Side-chain changes in a nanobody against the prophage integrase IntA

The target was the prophage integrase IntA from Pseudidiomarina, possibly a single domain of it: MPRNTKPLSAREVSEAKPKDKEYNLSDGQGLHLRVKPSGKRVWIFNYFEPFTKRRRNLTLGTFPDLSLALAREKRQQNRELLAQDIDPISHRDEQFETKRAAANNTFKAGRV

The starting binder was this nanobody: EVQLVESGGGLVQAGGSLRLSCVASGIILISDDMAWYRQPPGNERDWVATIDGDTTNYADSVKGRFTVSRDNAKNTLYLQMNSLEPEDTATYYCWDDNYQIWGQGTLVTVSS

Predicted structure:
Amino acid sequence: MPRNTKPLSAREVSEAKPKDKEYNLSDGQGLHLRVKPSGKRVWIFNYFEPFTKRRRNLTLGTFPDLSLALAREKRQQNRELLAQDIDPISHRDEQFETKRAAANNTFKAGRV
Amino acid sequence: EVQLVESGGGLVQAGGSLRLSCVASGIILISDDMAWYRQPPGNERDWVATIDGDTTNYADSVKGRFTVSRDNAKNTLYLQMNSLEPEDTATYYCWDDNYQIWGQGTLVTVSS
Repeated sequence: MPRNTKPLSAREVSEAKPKDKEYNLSDGQGLHLRVKPSGKRVWIFNYFEPFTKRRRNLTLGTFPDLSLALAREKRQQNRELLAQDIDPISHRDEQFETKRAAANNTFKAGRV
Repeated sequence: EVQLVESGGGLVQAGGSLRLSCVASGIILISDDMAWYRQPPGNERDWVATIDGDTTNYADSVKGRFTVSRDNAKNTLYLQMNSLEPEDTATYYCWDDNYQIWGQGTLVTVSS
């Protein structure tokens, strides 16, 4: 798929300044840096859900805790899920439920 | 599949309070950027409040009177509305920015 947007530089990410309304800076292939009026910078992976074709936004993390390099790595992981017809948000939610159930393994609900 | 259902609306006198609820099914609210919007009769849908992680933001018109919160155990988003004014009369909608979905809305009427 041809890209019309140049990848972001590390300088562009670090120097992105808030505006009156939130805006997005695209890195291509669905990855955006969302810059909120508060100054918060959030990595978003925008994609189409495999079956319904509805647009979805997966929050990957906040800059600078999640670097441009790590955000790109997470984009690739989610693109690999999409290649397998796995919805990234549904996958995230399943992983969260699995971890929550494991953390609660002292309860008897699933351990009778 | 994925659904948001608002409740808690009703008729209240000016100066009163209401707490709206938005119950999610098929999604995990803790991981999502969530918002409240409202649509006054005959007008466009206006942003009211946002919660992302632990960070909340409010429209100037409701700041100090409304509080957004969520209960992750109940998968529920709340809007506590205090010091209600007739201008707050609207249908209130829950929005999930990650799934890009709206709830059905709950009507709030504030009488003088």

Residues are numbered sequentially along each chain, without an antibody numbering scheme. The target site had two parts. Its strands presented a largely basic surface that included Arg34, Lys36, Lys40, Ile44, Arg55, Arg56, Asn57 and Thr59, while its helical portion contributed Ile89, Arg92, Asp93, Phe96, Glu97 and Arg100. The binder's CDR1 reached both parts, CDR2 met the lysines, and CDR3 lay along the strand carrying Arg55 to Asn57.

All structures and outcomes here were computed, and none was measured in an assay. Each mutant was made from the best design so far, called the template, and compared with it. Changed residues always belong to the binder.

1. The first mutant combined Ser31 to Thr in CDR1 with Gln100 to Ile in CDR3. Ser31 had only grazed the target's Arg92, and Gln100 had rested against its Arg55. Relative to the starting design, the pair was predicted to bind better, and this mutant became the template. Thr31 hydrogen-bonded to the target's Arg92 and Asp93 and leaned on Phe96, while Ile100 spread across Arg55, Arg56 and Asn57. The binder's Asp33 traded its salt bridge with the target's Lys36 for a hydrogen bond to Thr59. Both new side chains offered more nonpolar surface, which may have helped, but the credit could not be divided.

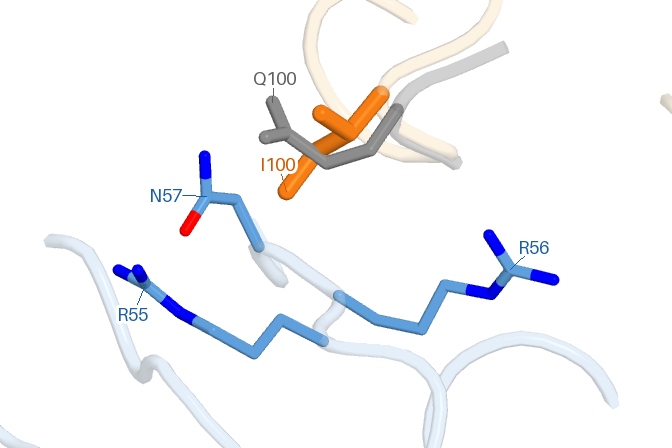
Gln100 to Ile, with the old side chain in gray, the new one in orange, and the target's Arg55, Arg56 and Asn57 in blue. Dashes in these pictures mark polar contacts in a single prediction; the text follows the consensus of the predictions, so the two can differ.

2. Asp97 to Tyr changed a CDR3 residue that had formed a salt bridge with the target's Arg34 and a backbone hydrogen bond to Asn57. Predicted binding improved, and Tyr97 was carried forward. The ring lay against the target's Arg34, Ile44 and Asn57, and the backbone bond survived. The binder's Asp33 now paired with Arg34 and Lys36, giving up Thr59, while Thr31 lost its backbone bond to Arg92. The ring probably covered surface that aspartate could not, while Asp33 took over the charge pairing.

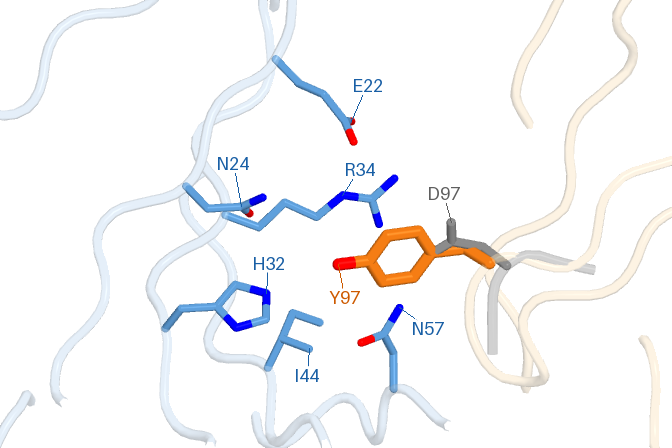
Asp97 to Tyr, near the target's Arg34, Ile44 and Asn57.

3. This mutant carried Ile28 to Leu in CDR1 and Asp52 to Asn in CDR2. Ile28 had sat against the target's Asp93, Phe96 and Glu97, and Asp52 had formed salt bridges with Lys36 and Lys40. The prediction was a large regression from the template. The binder shifted, neither new residue held a lasting contact, and its Thr31 and Ile100 came away from the target's Phe96 and Asn57, respectively. Losing the charge beside the lysines was a plausible cause, though leucine's different branching may also have mattered.

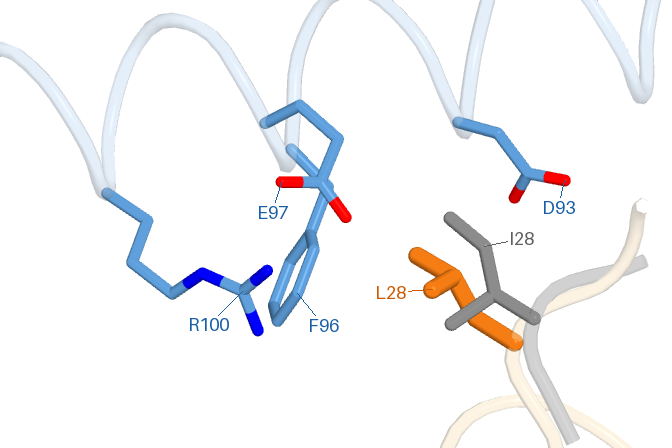
Ile28 to Leu, near the target's Asp93, Phe96, Glu97 and Arg100.

4. Tyr99 to Glu replaced a CDR3 residue that spanned both parts of the site. It had lain against the target's Arg56 and Ile89, with hydrogen bonds to Asp93 and, through the backbone, to Arg56. With glutamate, the complex was expected to be much less stable. The binder could no longer be placed reliably. Removing the ring probably cost its packing, and an acid near the target's Asp93 may have added repulsion.

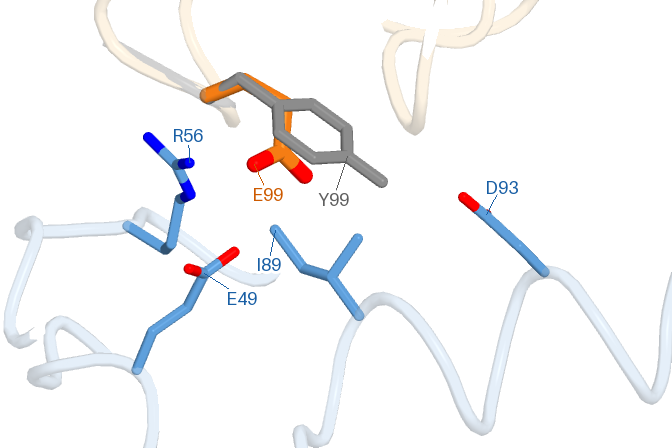
Tyr99 to Glu, laid onto the template's pose near the target's Glu49, Arg56, Ile89 and Asp93.

5. Tyr99 to Asn put a neutral amide in place of the ring that had touched the target's Arg56, Ile89 and Asp93. The result was a much worse binder in the prediction. Again no dependable arrangement emerged. Since asparagine is uncharged, repulsion alone could not account for the losses at this position, and the missing ring seemed the likelier common cause.

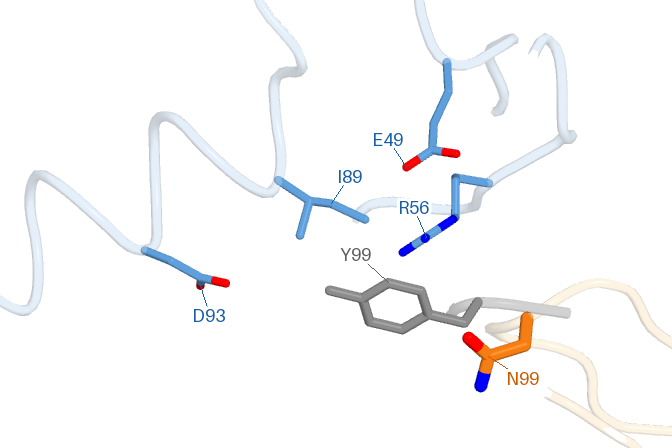
Tyr99 to Asn, near the target's Glu49, Arg56, Ile89 and Asp93.

6. Ile28 to Val removed one carbon from the side chain resting on the target's Asp93, Phe96 and Glu97. Relative to the template, this mutant was predicted to bind about the same, so Ile28 stayed. Valine touched the same helical residues. It shares isoleucine's branching next to the backbone, and the extra carbon apparently contributed little.

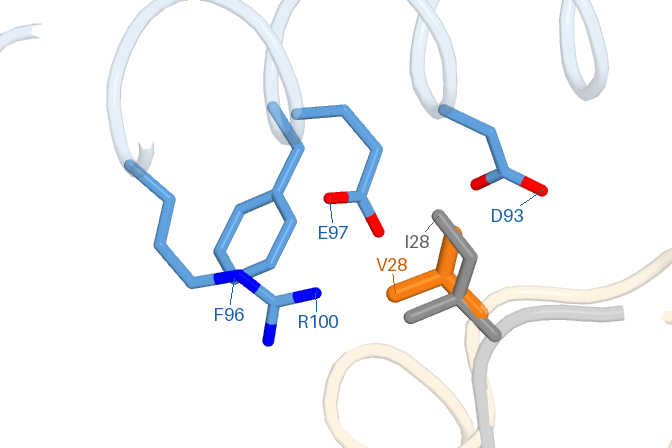
Ile28 to Val, near the target's Asp93, Phe96, Glu97 and Arg100.

7. Tyr99 to Ser kept a hydroxyl but removed the ring that had met the target's Arg56 and Ile89 and carried that hydroxyl toward Asp93. Modelled binding worsened sharply. The binder's position became uncertain. Serine is probably too short to reach Asp93 or cover Ile89, so together with glutamate and asparagine it pointed to a need for tyrosine's size and shape.

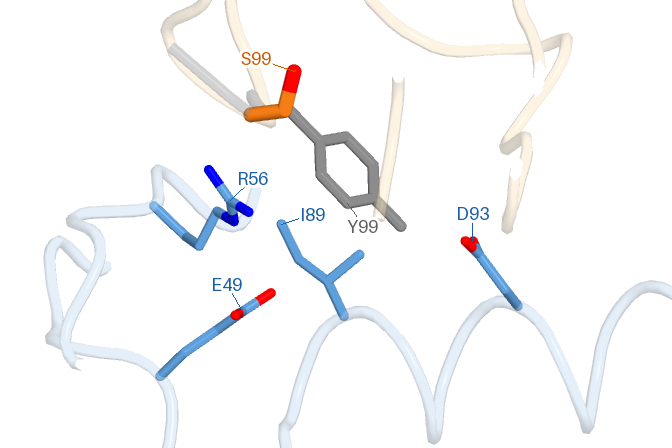
Tyr99 to Ser, laid onto the template's pose near the target's Glu49, Arg56, Ile89 and Asp93.

8. Ile30 to Gly in CDR1 was paired with Ile100 to Gln. In the template, Ile30 had only brushed the target's Phe96 and Arg100, whereas the binder's Ile100 had covered Arg55, Arg56 and Asn57. The computed outcome was a large step back. No trustworthy complex was found. Glycine may have loosened CDR1 and glutamine may have weakened CDR3 packing, but their effects could not be separated.

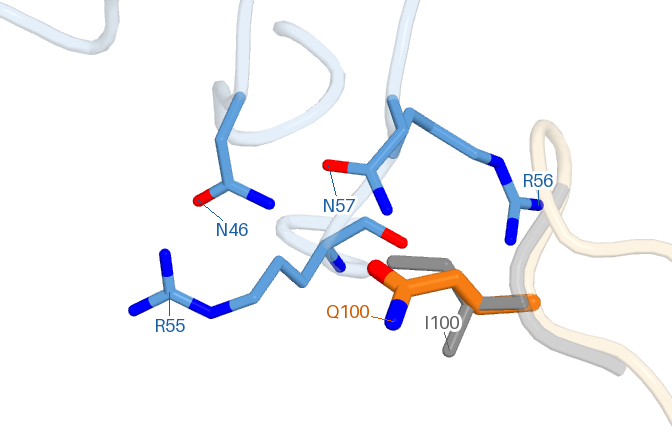
Ile100 to Gln, near the target's Asn46, Arg55, Arg56 and Asn57.

9. The next mutant joined Leu29 to Ile in CDR1 with Tyr97 to Asp. Leu29 had made no consistent target contact, while Tyr97 had lain against the target's Arg34, Ile44 and Asn57. With both changes, the complex was predicted to be far less stable. Ile29 also stayed clear of the target. Asp97 regained its salt bridge with Arg34 and kept the backbone bond to Asn57, but the binder's Asp33 lost Arg34 and Lys36, and Ile28 lost Phe96. This fitted the benefit of tyrosine in mutant 2, although Ile29 could also have disturbed CDR1.

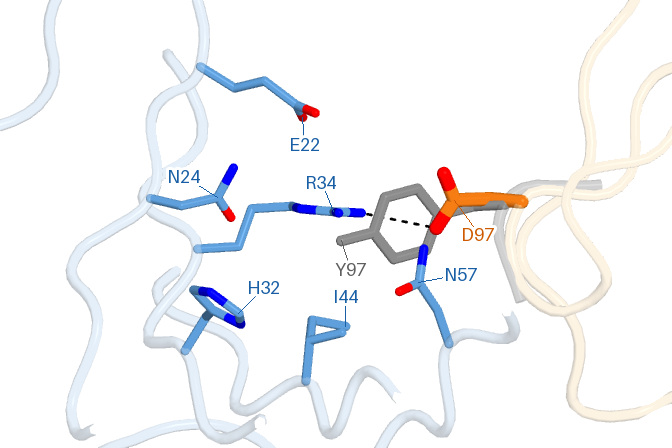
Tyr97 to Asp, near the target's Arg34, Ile44 and Asn57.

10. Asp33 to Glu lengthened the CDR1 acid that had been paired with the target's Arg34 and Lys36. It gave a better binder in the prediction and became the new template. Glu33 formed the same salt bridges, so the contacts alone did not explain the gain. Its extra methylene may have let the carboxylate reach these partners with less strain.

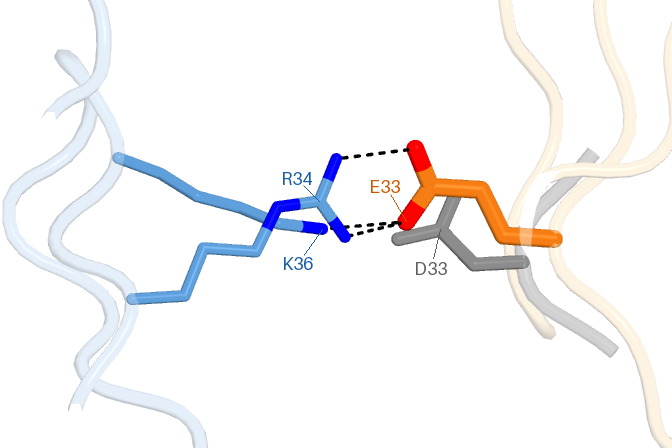
Asp33 to Glu, near the target's Arg34 and Lys36.

11. Glu33 to Asp came with Ile100 to Gln. Glu33 had held the target's Arg34 and Lys36, and Ile100 had covered Arg55, Arg56 and Asn57. Relative to the template, the mutant was expected to bind far worse. Asp33 made only a hydrogen bond to the target's Thr59, and Gln100 merely skimmed Asn46 and Arg55 to Asn57. The binder's Tyr97 lost its packing against Arg34, Ile44 and Asn57, although Thr31 regained a backbone bond to Arg92. Asp33 had kept its salt bridges alongside Ile100 in mutant 2, which suggested that Ile100 helped to seat other parts of the interface.

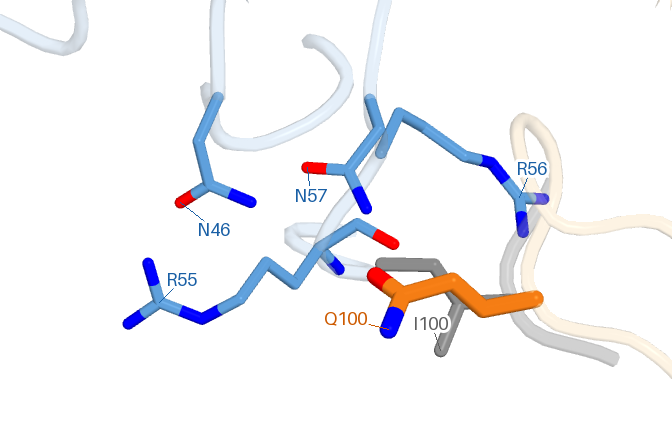
Ile100 to Gln, beside the target's Asn46, Arg55, Arg56 and Asn57.

12. Asn98 to Met altered a CDR3 residue that had paired backbone to backbone with the target's Asn57 and used its side chain to hydrogen-bond to the Asn57 backbone and Thr59. Predicted binding fell steeply. The modelling did not settle on a credible placement. Methionine is longer and lacks the amide, so it probably left those polar groups without a partner and may have crowded the backbone pairing.

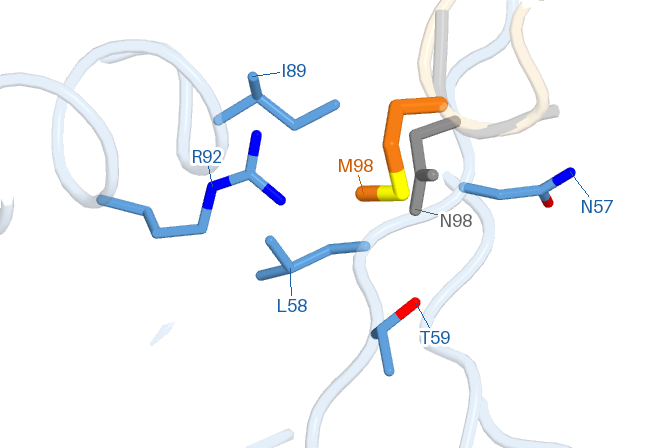
Asn98 to Met, laid onto the template's pose near the target's Asn57, Leu58, Thr59, Ile89 and Arg92.

13. Glu33 to Phe exchanged the acid between the target's Arg34 and Lys36 for an aromatic ring. This was computed to be a major regression from the template. How the binder sat on the target became unclear. Aromatic rings can associate with basic side chains, but this one evidently could not substitute for the salt bridges, and its bulk may have been hard to accommodate.

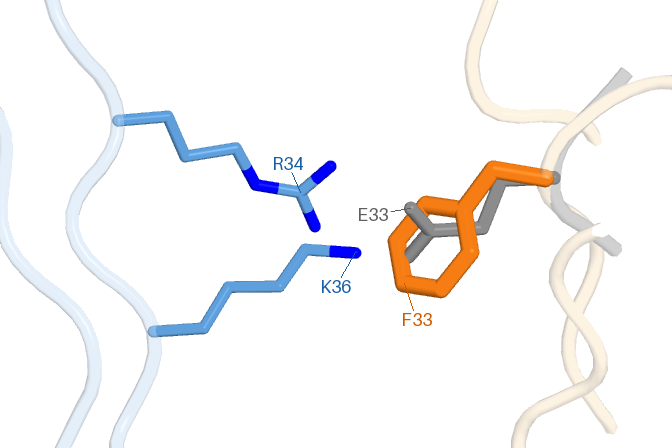
Glu33 to Phe, laid onto the template's pose near the target's Arg34 and Lys36.

14. Asp52 to Tyr replaced the CDR2 acid that had paired with the target's Lys36 and Lys40. With tyrosine there, the modelled complex was much less stable. The ring lay against the target's Thr59 instead of the lysines. The binder's Tyr97 lost contact with Ile44 and Asn57, while Thr31 gained a backbone bond to Arg92. As with asparagine in mutant 3, the missing negative charge was a likely cause.

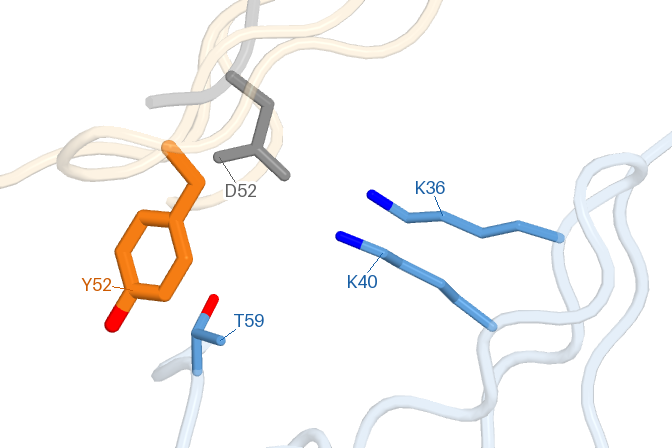
Asp52 to Tyr, near the target's Lys36, Lys40 and Thr59.

15. Tyr97 to Trp enlarged the ring lying against the target's Arg34, Ile44 and Asn57. There was essentially no change in predicted binding, and the template kept Tyr97. Tryptophan met the same residues and retained the backbone bond to Asn57. A broad aromatic face seemed to be what counted, with no evident need for tyrosine's hydroxyl.

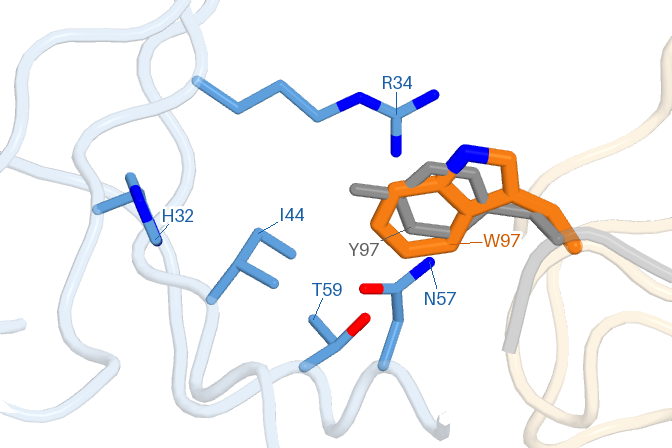
Tyr97 to Trp, near the target's His32, Arg34, Ile44, Asn57 and Thr59.

16. Glu33 to Ser put a small, neutral side chain where the salt bridges to the target's Arg34 and Lys36 had been. Relative to the template, it was predicted to bind much worse. Ser33 made only glancing contact with Arg34. Because both a small and a bulky neutral residue had fared poorly here, lost charge was the simplest shared explanation.

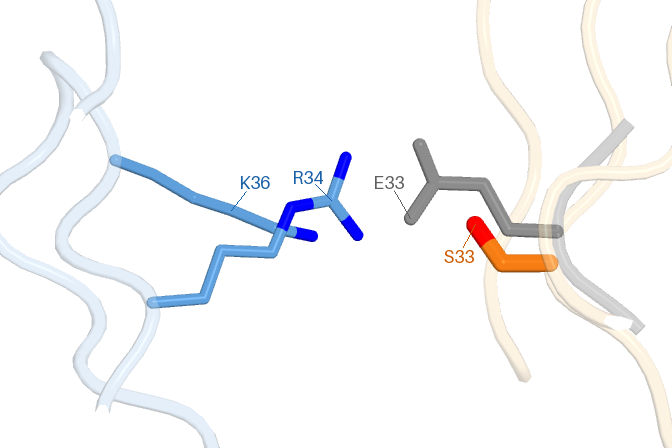
Glu33 to Ser, near the target's Arg34 and Lys36.

17. This mutant combined Tyr97 to His with Tyr99 to Arg. Tyr97 had covered the target's Arg34, Ile44 and Asn57, and Tyr99 had touched Arg56, Ile89 and Asp93. Computed binding worsened greatly. His97 touched and hydrogen-bonded to Arg34 and kept the backbone bond to Asn57, but no longer reached Ile44. Arg99 kept its Arg56 contacts and formed a salt bridge with Asp93, yet lost Ile89 and brought its positive charge close to the target's Arg92. The binder's Glu33, Asp52 and Ile100 also lost Arg34, Lys36 and Asn57, respectively. Lost packing and repulsion probably outweighed the new polar bonds, though neither change was tested alone.

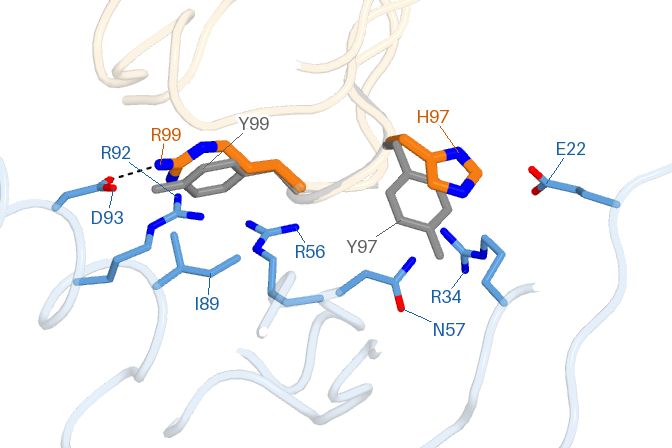
Tyr97 to His and Tyr99 to Arg, near the target's Arg34, Arg56, Asn57, Ile89, Arg92 and Asp93.

The best design overall was mutant 10, which carried Ser31 to Thr, Asp33 to Glu, Asp97 to Tyr and Gln100 to Ile. Its interface was modelled with confidence, and it was predicted to bind far better than the starting nanobody.

Its sequence was: EVQLVESGGGLVQAGGSLRLSCVASGIILITDEMAWYRQPPGNERDWVATIDGDTTNYADSVKGRFTVSRDNAKNTLYLQMNSLEPEDTATYYCWDYNYIIWGQGTLVTVSS

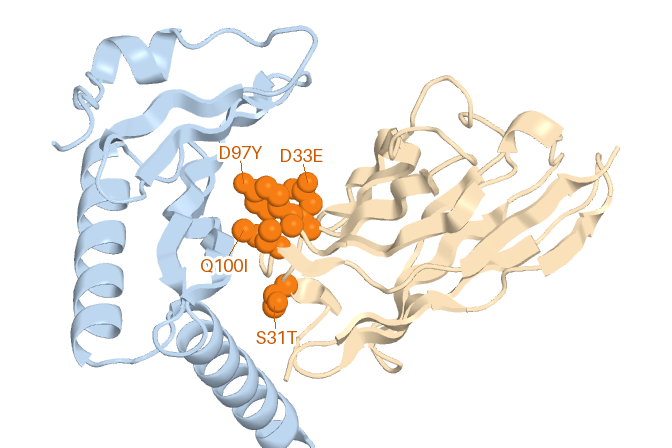
The whole final complex, with the target in pale blue, the binder in pale orange, and the side chains that differ from the start as orange spheres.

Against this target, the predictions favored acids facing the basic strands: the binder's Glu33 for the target's Arg34 and Lys36, and its Asp52 for Lys36 and Lys40. In CDR3 they favored tyrosine or tryptophan at position 97 over the target's Arg34 and Ile44, asparagine at 98 to bond with Asn57 and Thr59, and tyrosine at 99 to span Arg56, Ile89 and Asp93. Isoleucine at 100, along Arg55 to Asn57, was also preferred, though it was only ever changed together with another residue.

On the helical side, isoleucine or valine at binder position 28 suited the surface around the target's Phe96. The binder's Ile30 and Thr31 also met Phe96, and Thr31 and Asp32 engaged Arg92, but their individual contributions were not established. The predictions argued against neutral residues at binder positions 33 and 52, methionine at 98, and smaller or charged replacements for Tyr99. They also cautioned against giving up aromatic packing for a salt bridge: at position 97, a ring was favored over an acid even beside an arginine.